The target was an HK97 gp10 family phage protein from Bacteroidales.

Target sequence: MAQNFYTKWQDAILADAGDYVSKEYRSFQTALVREISKYAAAVGAKVASNSKGHYDTSCFIERNGKFVYISHSSGLSRMGSGVRIELDSFLIRTAQNGKDYRGGCNQYCDIANLQSMIDGLLGK

Starting minibinder sequence: SNFNLRLRGGSPEDIENDIKDILEEMDVMVKTGDLTEEQGEEAREQFIAEVESAPEAGLEAILQRFQAILEKYA

Modelled complex:
């Protein structure tokens, strides 16, 4: 039975998102960027840049001059509300360049589908 | 100025995606410098509180309150 990428990090995400000095949360963000980089490399792409905020970990993926934006919002795992947002959810969309935070149309996928979404949005 | 957000409403999944889009916009505003990290935290907490406290309010009303929150920092 395979371990979910988030199993190791779930406590840090739920308790420490927004904590500027949390070593555990920042380690999660680093691990997430590395995992996304693996998925990008598998389809001949690379992480062009990344950003690690209090609640957000994002990457621009580049292949052949085409860009994809990926974002994971840790605040989406809110507990105890009438709105429960799944932790395993990525925003993904096309982008015009490595700084285009508002391009494209938002799509959402889980980590299991992230690599194929990257490949599909980058096109040929 | 941030009216490119389009609420879907309806199904639980559509409402969840609308909420995700609003939270992403706040994160983008911090990344672009339109909000400080502290302002982004305040805005997220206020928005989550609005969603939790008004389950019967339409998402359009919640979006209007979100826009009012952001105007505080403009």
């Amino acid at each position: 039975m395979a371990q979910n990428f988030y199993t190791k990090w779930q406590d840090a995400i739920l308790a420490d998102a927004g904590d500027y000095v949390s070593k555990e949360y920042r380690s999660f963000q680093t691990a997430l960027v590395r995992e996304i980089s693996k998925y990008a490399a598998a389809v001949g792409a690379k992480v062009a840049s990344n950003s690690k905020g209090h609640y957000d970990t994002s990457c621009f993926i580049e292949r052949n001059g085409k860009f994809v934006y990926i974002s994971h919002s840790s605040g989406l795992s809110r507990m105890g509300s009438g709105v429960r947002i799944e932790l395993d959810s990525f925003l993904i969309r096309t982008a015009q360049n490595g700084k285009d935070y508002r391009g494209g149309c938002n799509q959402y996928c889980d980590i299991a589908n992230l690599q194929s979404m990257i490949d599909g949005l980058l096109g040929k | 100025s941030n009216f490119n957000l389009r609420l879907r409403g309806g199904s639980p999944e559509d409402i969840e995606n609308d909420i995700k889009d609003i939270l992403e916009e706040m994160d983008v505003m911090v990344k672009t410098g339109d909000l400080t990290e502290e302002q982004g935290e305040e805005a997220r907490e206020q928005f989550i509180a609005e969603v939790e406290s008004a389950p019967e309010a339409g998402l359009e009303a919640i979006l209007q309150r979100f826009q009012a929150i952001l105007e505080k920092y403009a």

All structures and binding outcomes described here were predicted by computation, and none was measured.

## Candidate 1: Asp21Met

Asp21, in the binder's first helix, formed hydrogen bonds to the target's Asn106 and Tyr108. Replacing it with methionine had a strongly negative predicted effect, and the starting design remained the current lead. The candidate could not be placed reliably on the target. Methionine cannot reproduce a carboxylate's hydrogen bonds, which suggested that they helped anchor the helix.

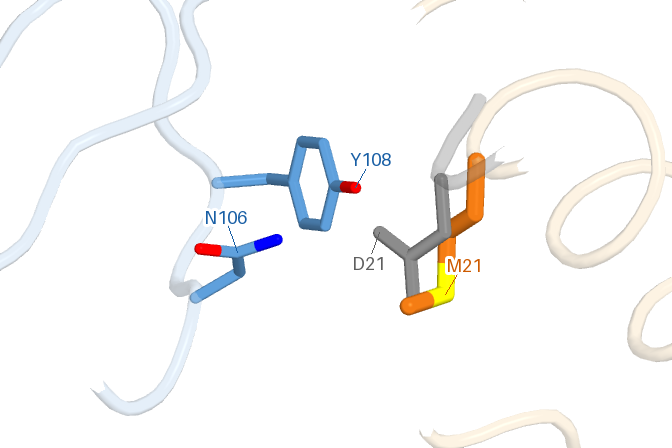
Asp21Met beside target Asn106 and Tyr108, with the old side chain gray, the new one orange and target residues blue. Dashes in these pictures mark polar contacts in a single prediction; the text goes by what most predictions agree on, which may be fewer bonds.

## Candidate 2: Val28Trp

Further along the same helix, tryptophan replaced Val28, which rested against the target's Tyr101 and Arg102. The predicted effect was strongly negative, and valine was kept. No dependable model of the complex emerged, but a site suited to a small branched side chain may have had too little room for an indole ring.

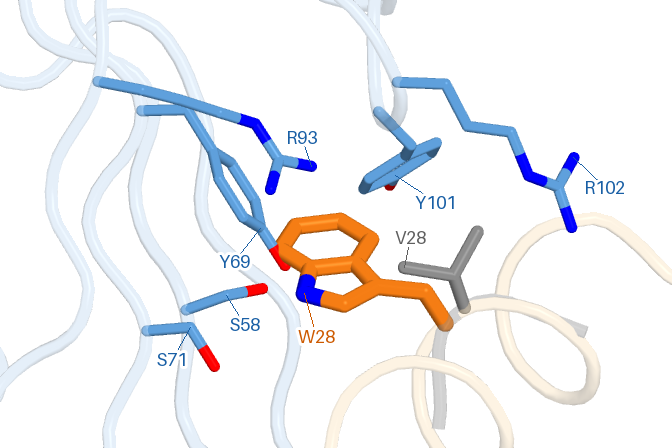
Val28Trp laid onto the earlier design's pose, near target Tyr69, Arg93, Tyr101 and Arg102.

## Candidate 3: Lys20Phe

Lys20, also in the binder's first helix, lay against target Ile85 and Tyr108 and hydrogen-bonded to target Ser89. With phenylalanine there, the predicted effect was negative, and the lead was unchanged. The candidate's position on the target was uncertain. Lysine combines a flexible hydrocarbon stem with a polar tip, and a rigid nonpolar ring probably could not fill both roles.

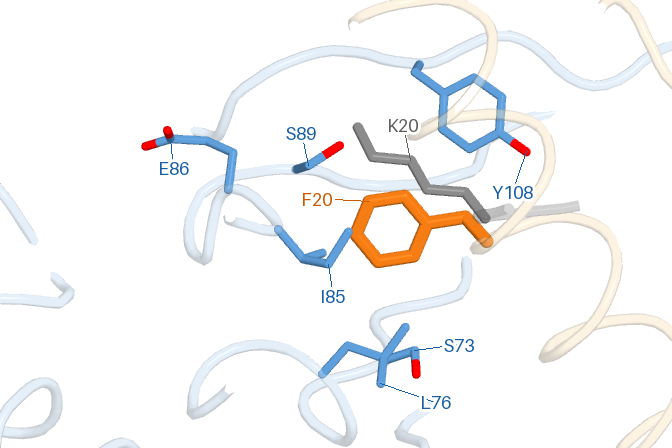
Lys20Phe with target Ile85, Glu86, Ser89 and Tyr108.

## Candidate 4: Glu41Arg

In the binder's second helix, Glu41 touched target Tyr55. Reversing its charge with arginine was predicted to be about neutral, so the replacement was not adopted. Arg41 contacted both His54 and Tyr55 of the target, while binder Glu37 lost its contact with that histidine. The gain and loss may have cancelled out.

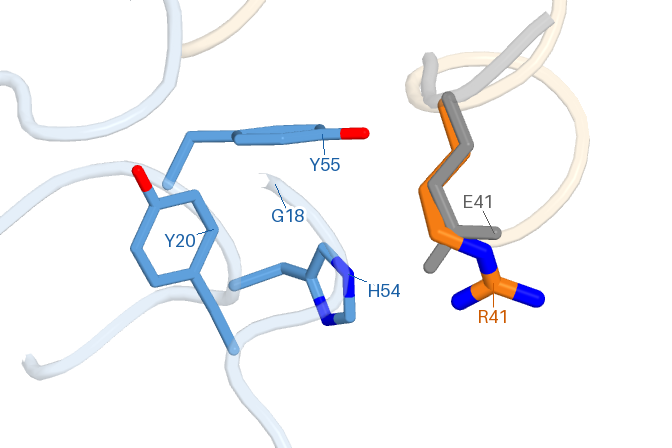
Glu41Arg with target Gly18, Tyr20, His54 and Tyr55.

## Candidate 5: Lys20Glu

Glutamate took the place of binder Lys20, the neighbor of target Ile85, Ser89 and Tyr108. The predicted effect was negative, leaving the starting design in the lead, and no trustworthy binding arrangement was found. Neither glutamate nor phenylalanine offers lysine's positive charge or hydrogen-bond-donating tip, so the loss of that amino group could explain both results.

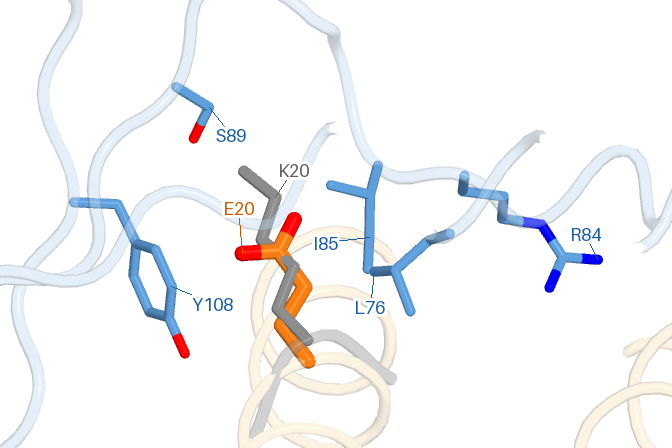
Lys20Glu with target Arg84, Ile85, Ser89 and Tyr108.

## Candidate 6: Asp27Asn

Asp27, in the binder's first helix, sat against target Asp56, bringing two negative charges together. Exchanging it for asparagine had a positive predicted effect, and this candidate became the current lead.

Asn27 still touched target Asp56. An amide has nearly the shape of a carboxylate without its charge, so relief of repulsion was the likely benefit. The gain came despite losses on the binder's second helix, where Glu37 and Glu41 no longer packed against target His54 and Tyr55, respectively, and Arg44 gave up a hydrogen bond to target Ser73.

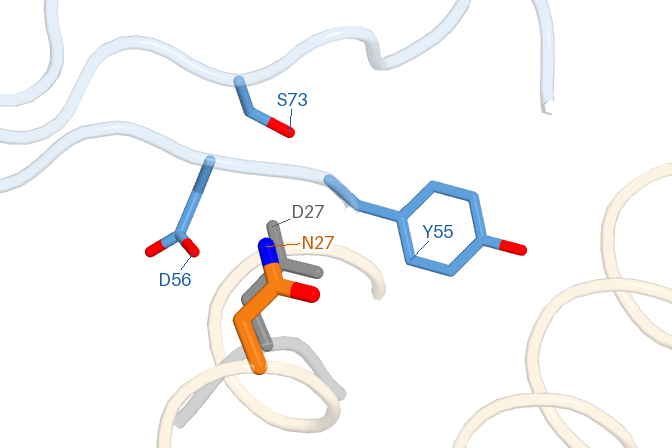
Asp27Asn with target Tyr55, Asp56 and Ser73.

## Candidate 7: Glu24Val

Binder Glu24, about a helical turn away, also lay near the charge of target Asp56. It hydrogen-bonded to target Tyr69 and Ser71 and rested against target Tyr69 and Leu91. Valine in its place had a strongly negative predicted effect and was discarded.

Val24 kept only the Leu91 contact, and binder Lys31 lost its hydrogen bonds to target Ser58 and Tyr69. This glutamate's polar network was apparently worth much more than any repulsion it caused.

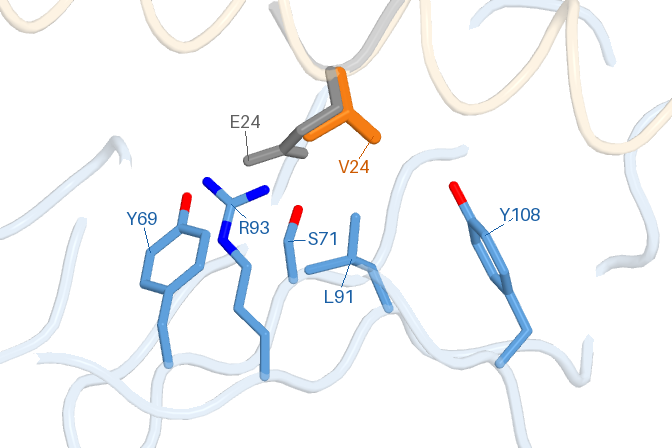
Glu24Val with target Tyr69, Ser71, Leu91 and Arg93.

## Candidate 8: Asn27Arg

The binder's new Asn27, which contacted target Asp56, was changed to arginine. The prediction was strongly negative, and asparagine stayed.

Arg27 nevertheless formed a salt bridge with target Asp56 and a hydrogen bond to target Ser73. Binder Glu24 and Glu41 also gained interactions with target Arg93 and Tyr55, respectively, although binder Lys31 lost its hydrogen bond to target Tyr69. These contacts did not account for so large a setback; the long side chain may have been difficult to accommodate.

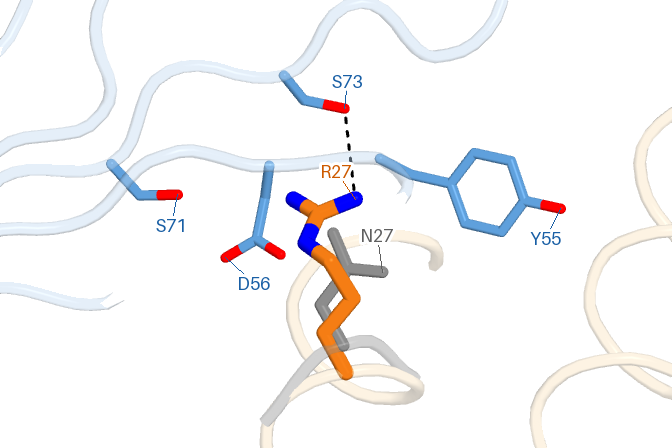
Asn27Arg with target Tyr55, Asp56, Ser71 and Ser73.

## Candidate 9: Arg44Met

Methionine replaced Arg44 of the binder's second helix, which lay against target Tyr55 and hydrogen-bonded to the backbone of target Ser74. The predicted effect was negative, so the lead stood. Met44 preserved the tyrosine contact but could not supply the hydrogen bond. That loss may have outweighed additions elsewhere, including a contact between binder Leu23 and target Met79.

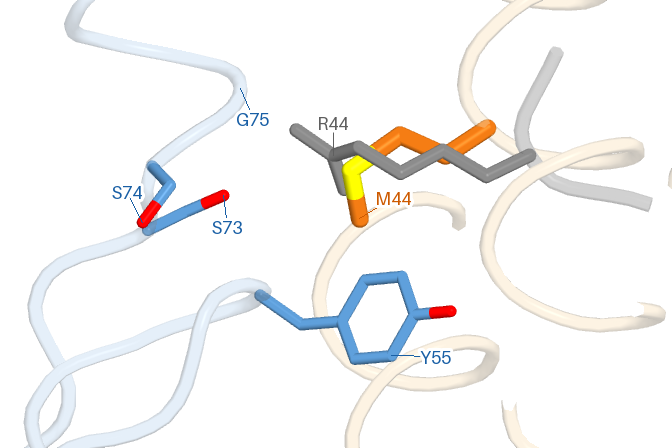
Arg44Met with target Tyr55, Ser73, Ser74 and Gly75.

## Candidate 10: Gly40Arg

Gly40, in the binder's second helix, had no consistent contact with the target. Introducing arginine gave a positive predicted effect, and the current lead now carried Asp27Asn + Gly40Arg.

Arg40 reached target Tyr55, and binder Glu41 gained a hydrogen bond to the same residue, while binder Glu24 lost its packing against target Tyr69. Arginine's long stem and flat, charged end suit an aromatic neighbor, which probably helped. Removing a flexible glycine may also have steadied the helix.

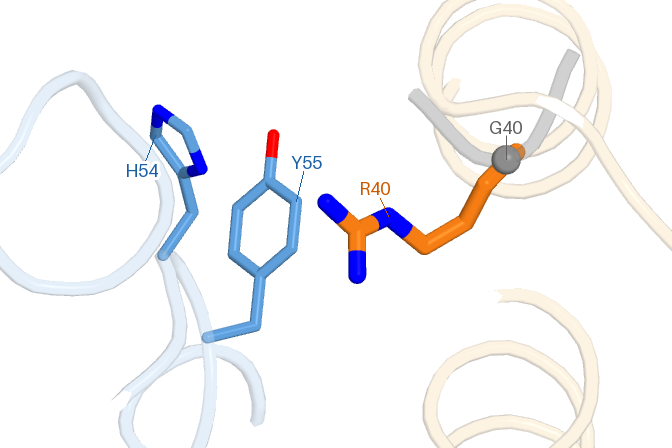
Gly40Arg with target His54 and Tyr55.

## Candidate 11: Glu37His

Glu37, earlier in that binder helix, only grazed target His54. For its replacement by histidine, the predicted effect was positive, making Asp27Asn + Glu37His + Gly40Arg the current lead. His37 settled against target His54, with no contact changes elsewhere. An imidazole ring plausibly gave the target's histidine a broader, more rigid surface than glutamate had.

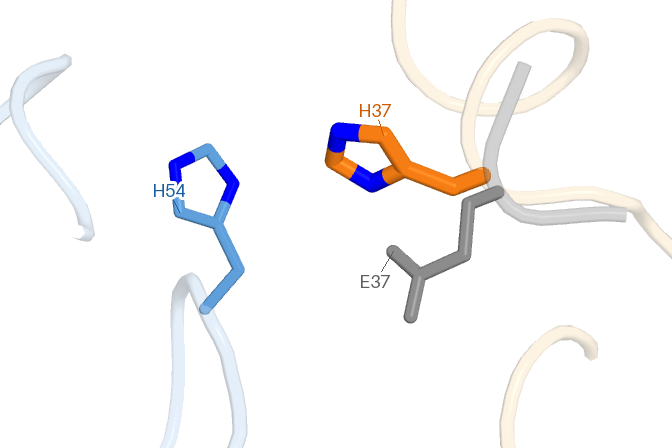
Glu37His beside target His54.

## Candidate 12: Glu16Arg

In the binder's first helix, arginine replaced Glu16, whose negative charge lay near that of target Glu86. The prediction was essentially unchanged, and the lead kept its glutamate.

Arg16 found no lasting partner. Binder Glu25 and Asp34 gained salt bridges to target Arg102, while binder Asn4 lost its hold on target Gly103. Removing a like-charge pair seemed to matter little here, perhaps because the position was only loosely engaged.

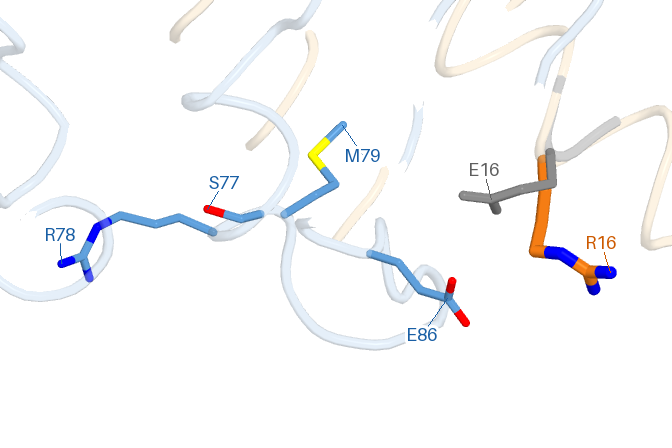
Glu16Arg with target Ser77, Arg78, Met79 and Glu86.

## Candidate 13: Lys31His

Lys31, in the binder's first helix, formed a salt bridge with target Asp56 and leaned on target Ser51 and Tyr101. Histidine there had a negative predicted effect and was not carried forward.

His31 retained the Tyr101 contact and hydrogen-bonded to Asp56, but the salt bridge and the Ser51 contact were gone. Although contacts also shifted around target Arg102 and Gly103, the simplest inference was that a shorter, mostly uncharged side chain served this acidic site less well.

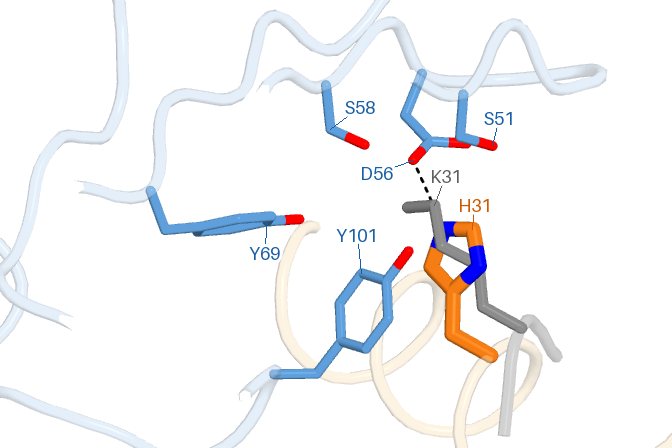
Lys31His with target Ser51, Asp56, Ser58, Tyr69 and Tyr101.

## Candidate 14: Asn27Trp

Tryptophan was substituted for binder Asn27, which still rested against target Asp56. A large negative effect was predicted, and the lead was retained.

Trp27 spread across target Ser51, Gly53 and Asp56 and hydrogen-bonded to target Ser58. Among other changes, binder Glu24 lost its hydrogen bond to target Ser73, and binder Asn4 parted from target Gly103. As with arginine, extra local contacts accompanied a poorer outcome, suggesting that bulk here disturbed the surrounding fit.

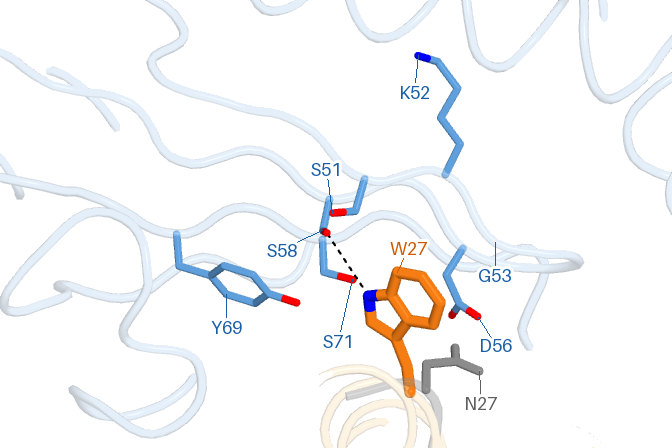
Asn27Trp with target Ser51, Gly53, Asp56 and Ser58.

## Candidate 15: Arg40Glu

Binder Arg40, lying against target Tyr55, was exchanged for glutamate. This charge reversal was negative in its predicted effect, so arginine remained.

Glu40 still touched the tyrosine, implying that contact alone was insufficient. A carboxylate is generally a poorer partner for an aromatic face, and it might also have repelled binder Glu41. More distant changes could have contributed, since binder Asn4 and Arg8 lost hydrogen bonds to the target backbone even as other polar contacts formed.

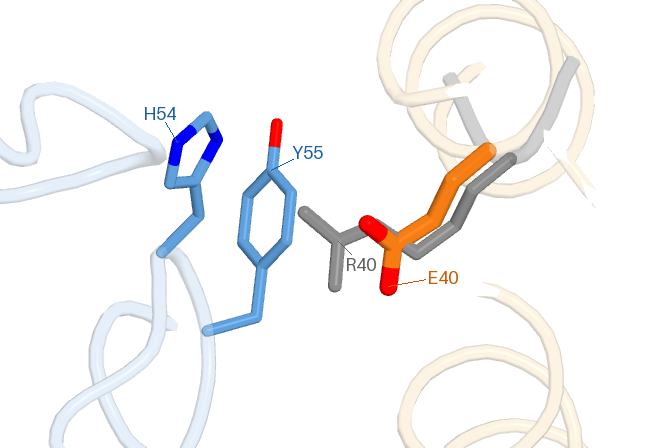
Arg40Glu with target His54 and Tyr55.

## Candidate 16: Arg8Tyr

Arg8, in the loop before the binder's first helix, hydrogen-bonded to the backbone of target Asn106. When it became tyrosine, the predicted effect was strongly negative, and the candidate was set aside.

Tyr8 made no persistent target contact, and the binder shifted position. New salt bridges appeared, but binder Asn4 and Glu24 lost hydrogen bonds to target Gly103 and Ser73, respectively. Arginine's reach to the backbone may have helped hold the whole binder in register.

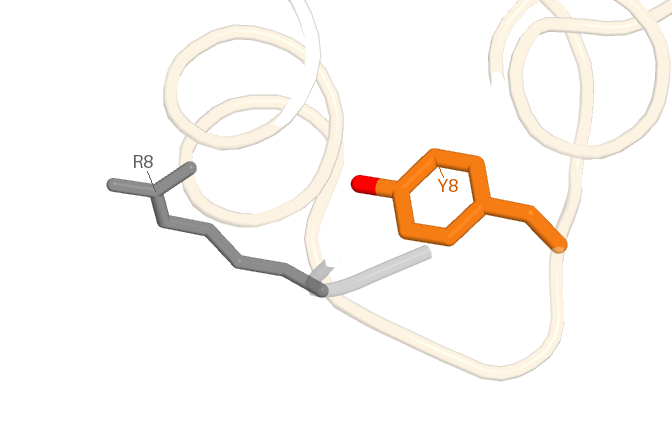
Arg8Tyr with the old binder laid onto the new pose and no target residue close enough to be drawn.

## Candidate 17: Ile48Glu

Glutamate replaced Ile48 of the binder's second helix, which made a hydrophobic contact with target Leu76. The predicted effect was negative, and isoleucine was kept. Glu48 still met the leucine, while contacts rearranged around target Arg102 and Gly103. Holding a charge against a nonpolar side chain probably cost favorable interactions with water without providing a polar partner in return.

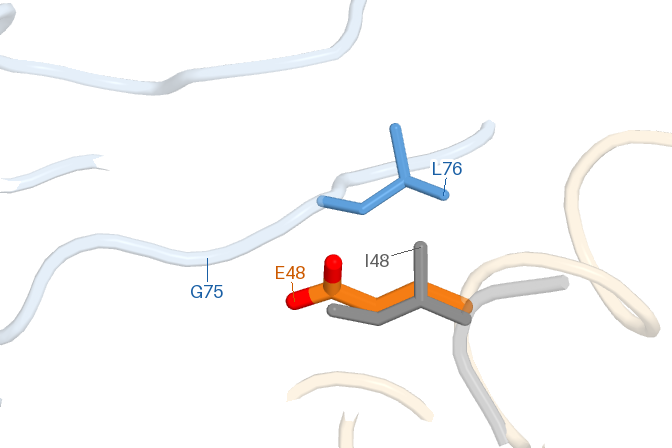
Ile48Glu with target Gly75 and Leu76.

## The resulting design

The best design was candidate 11, Asp27Asn + Glu37His + Gly40Arg. Relative to the starting design, the combined predicted effect was strongly positive, and the interface was modelled with confidence.

Final sequence: SNFNLRLRGGSPEDIENDIKDILEEMNVMVKTGDLTHEQREEAREQFIAEVESAPEAGLEAILQRFQAILEKYA

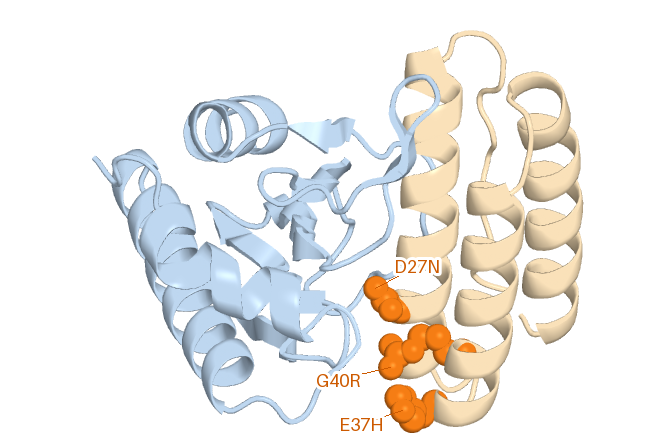
The whole final complex, with the target pale blue, the binder pale orange and the side chains that differ from the start as orange spheres.

On the binder's first helix, the predictions favored keeping specific polar partners: Lys20 for target Glu86 and Ser89, Asp21 for target Asn106 and Tyr108, Glu24 for target Tyr69, Ser71 and Ser73, and Lys31 for target Asp56. Among these, compact side chains did best at two binder positions, with neutral Asn27 beside target Asp56 and nonpolar Val28 against target Tyr101.

On the second helix, they favored a ring at position 37 facing target His54, arginines at 40 and 44 around target Tyr55, and hydrophobic Ile48 against target Leu76. In the binder's opening loop, they favored Arg8 as a long hydrogen-bond donor to the target backbone. Binder positions 16 and 41 accepted glutamate or arginine about equally.

The predictions argued against bulk at binder positions 27 and 28, negative charge at 20, 27, 40 and 48, and nonpolar substitutes for the hydrogen-bonding side chains at 20, 21, 24 and 44. Additional contacts, even a new salt bridge, did not by themselves mean stronger predicted binding.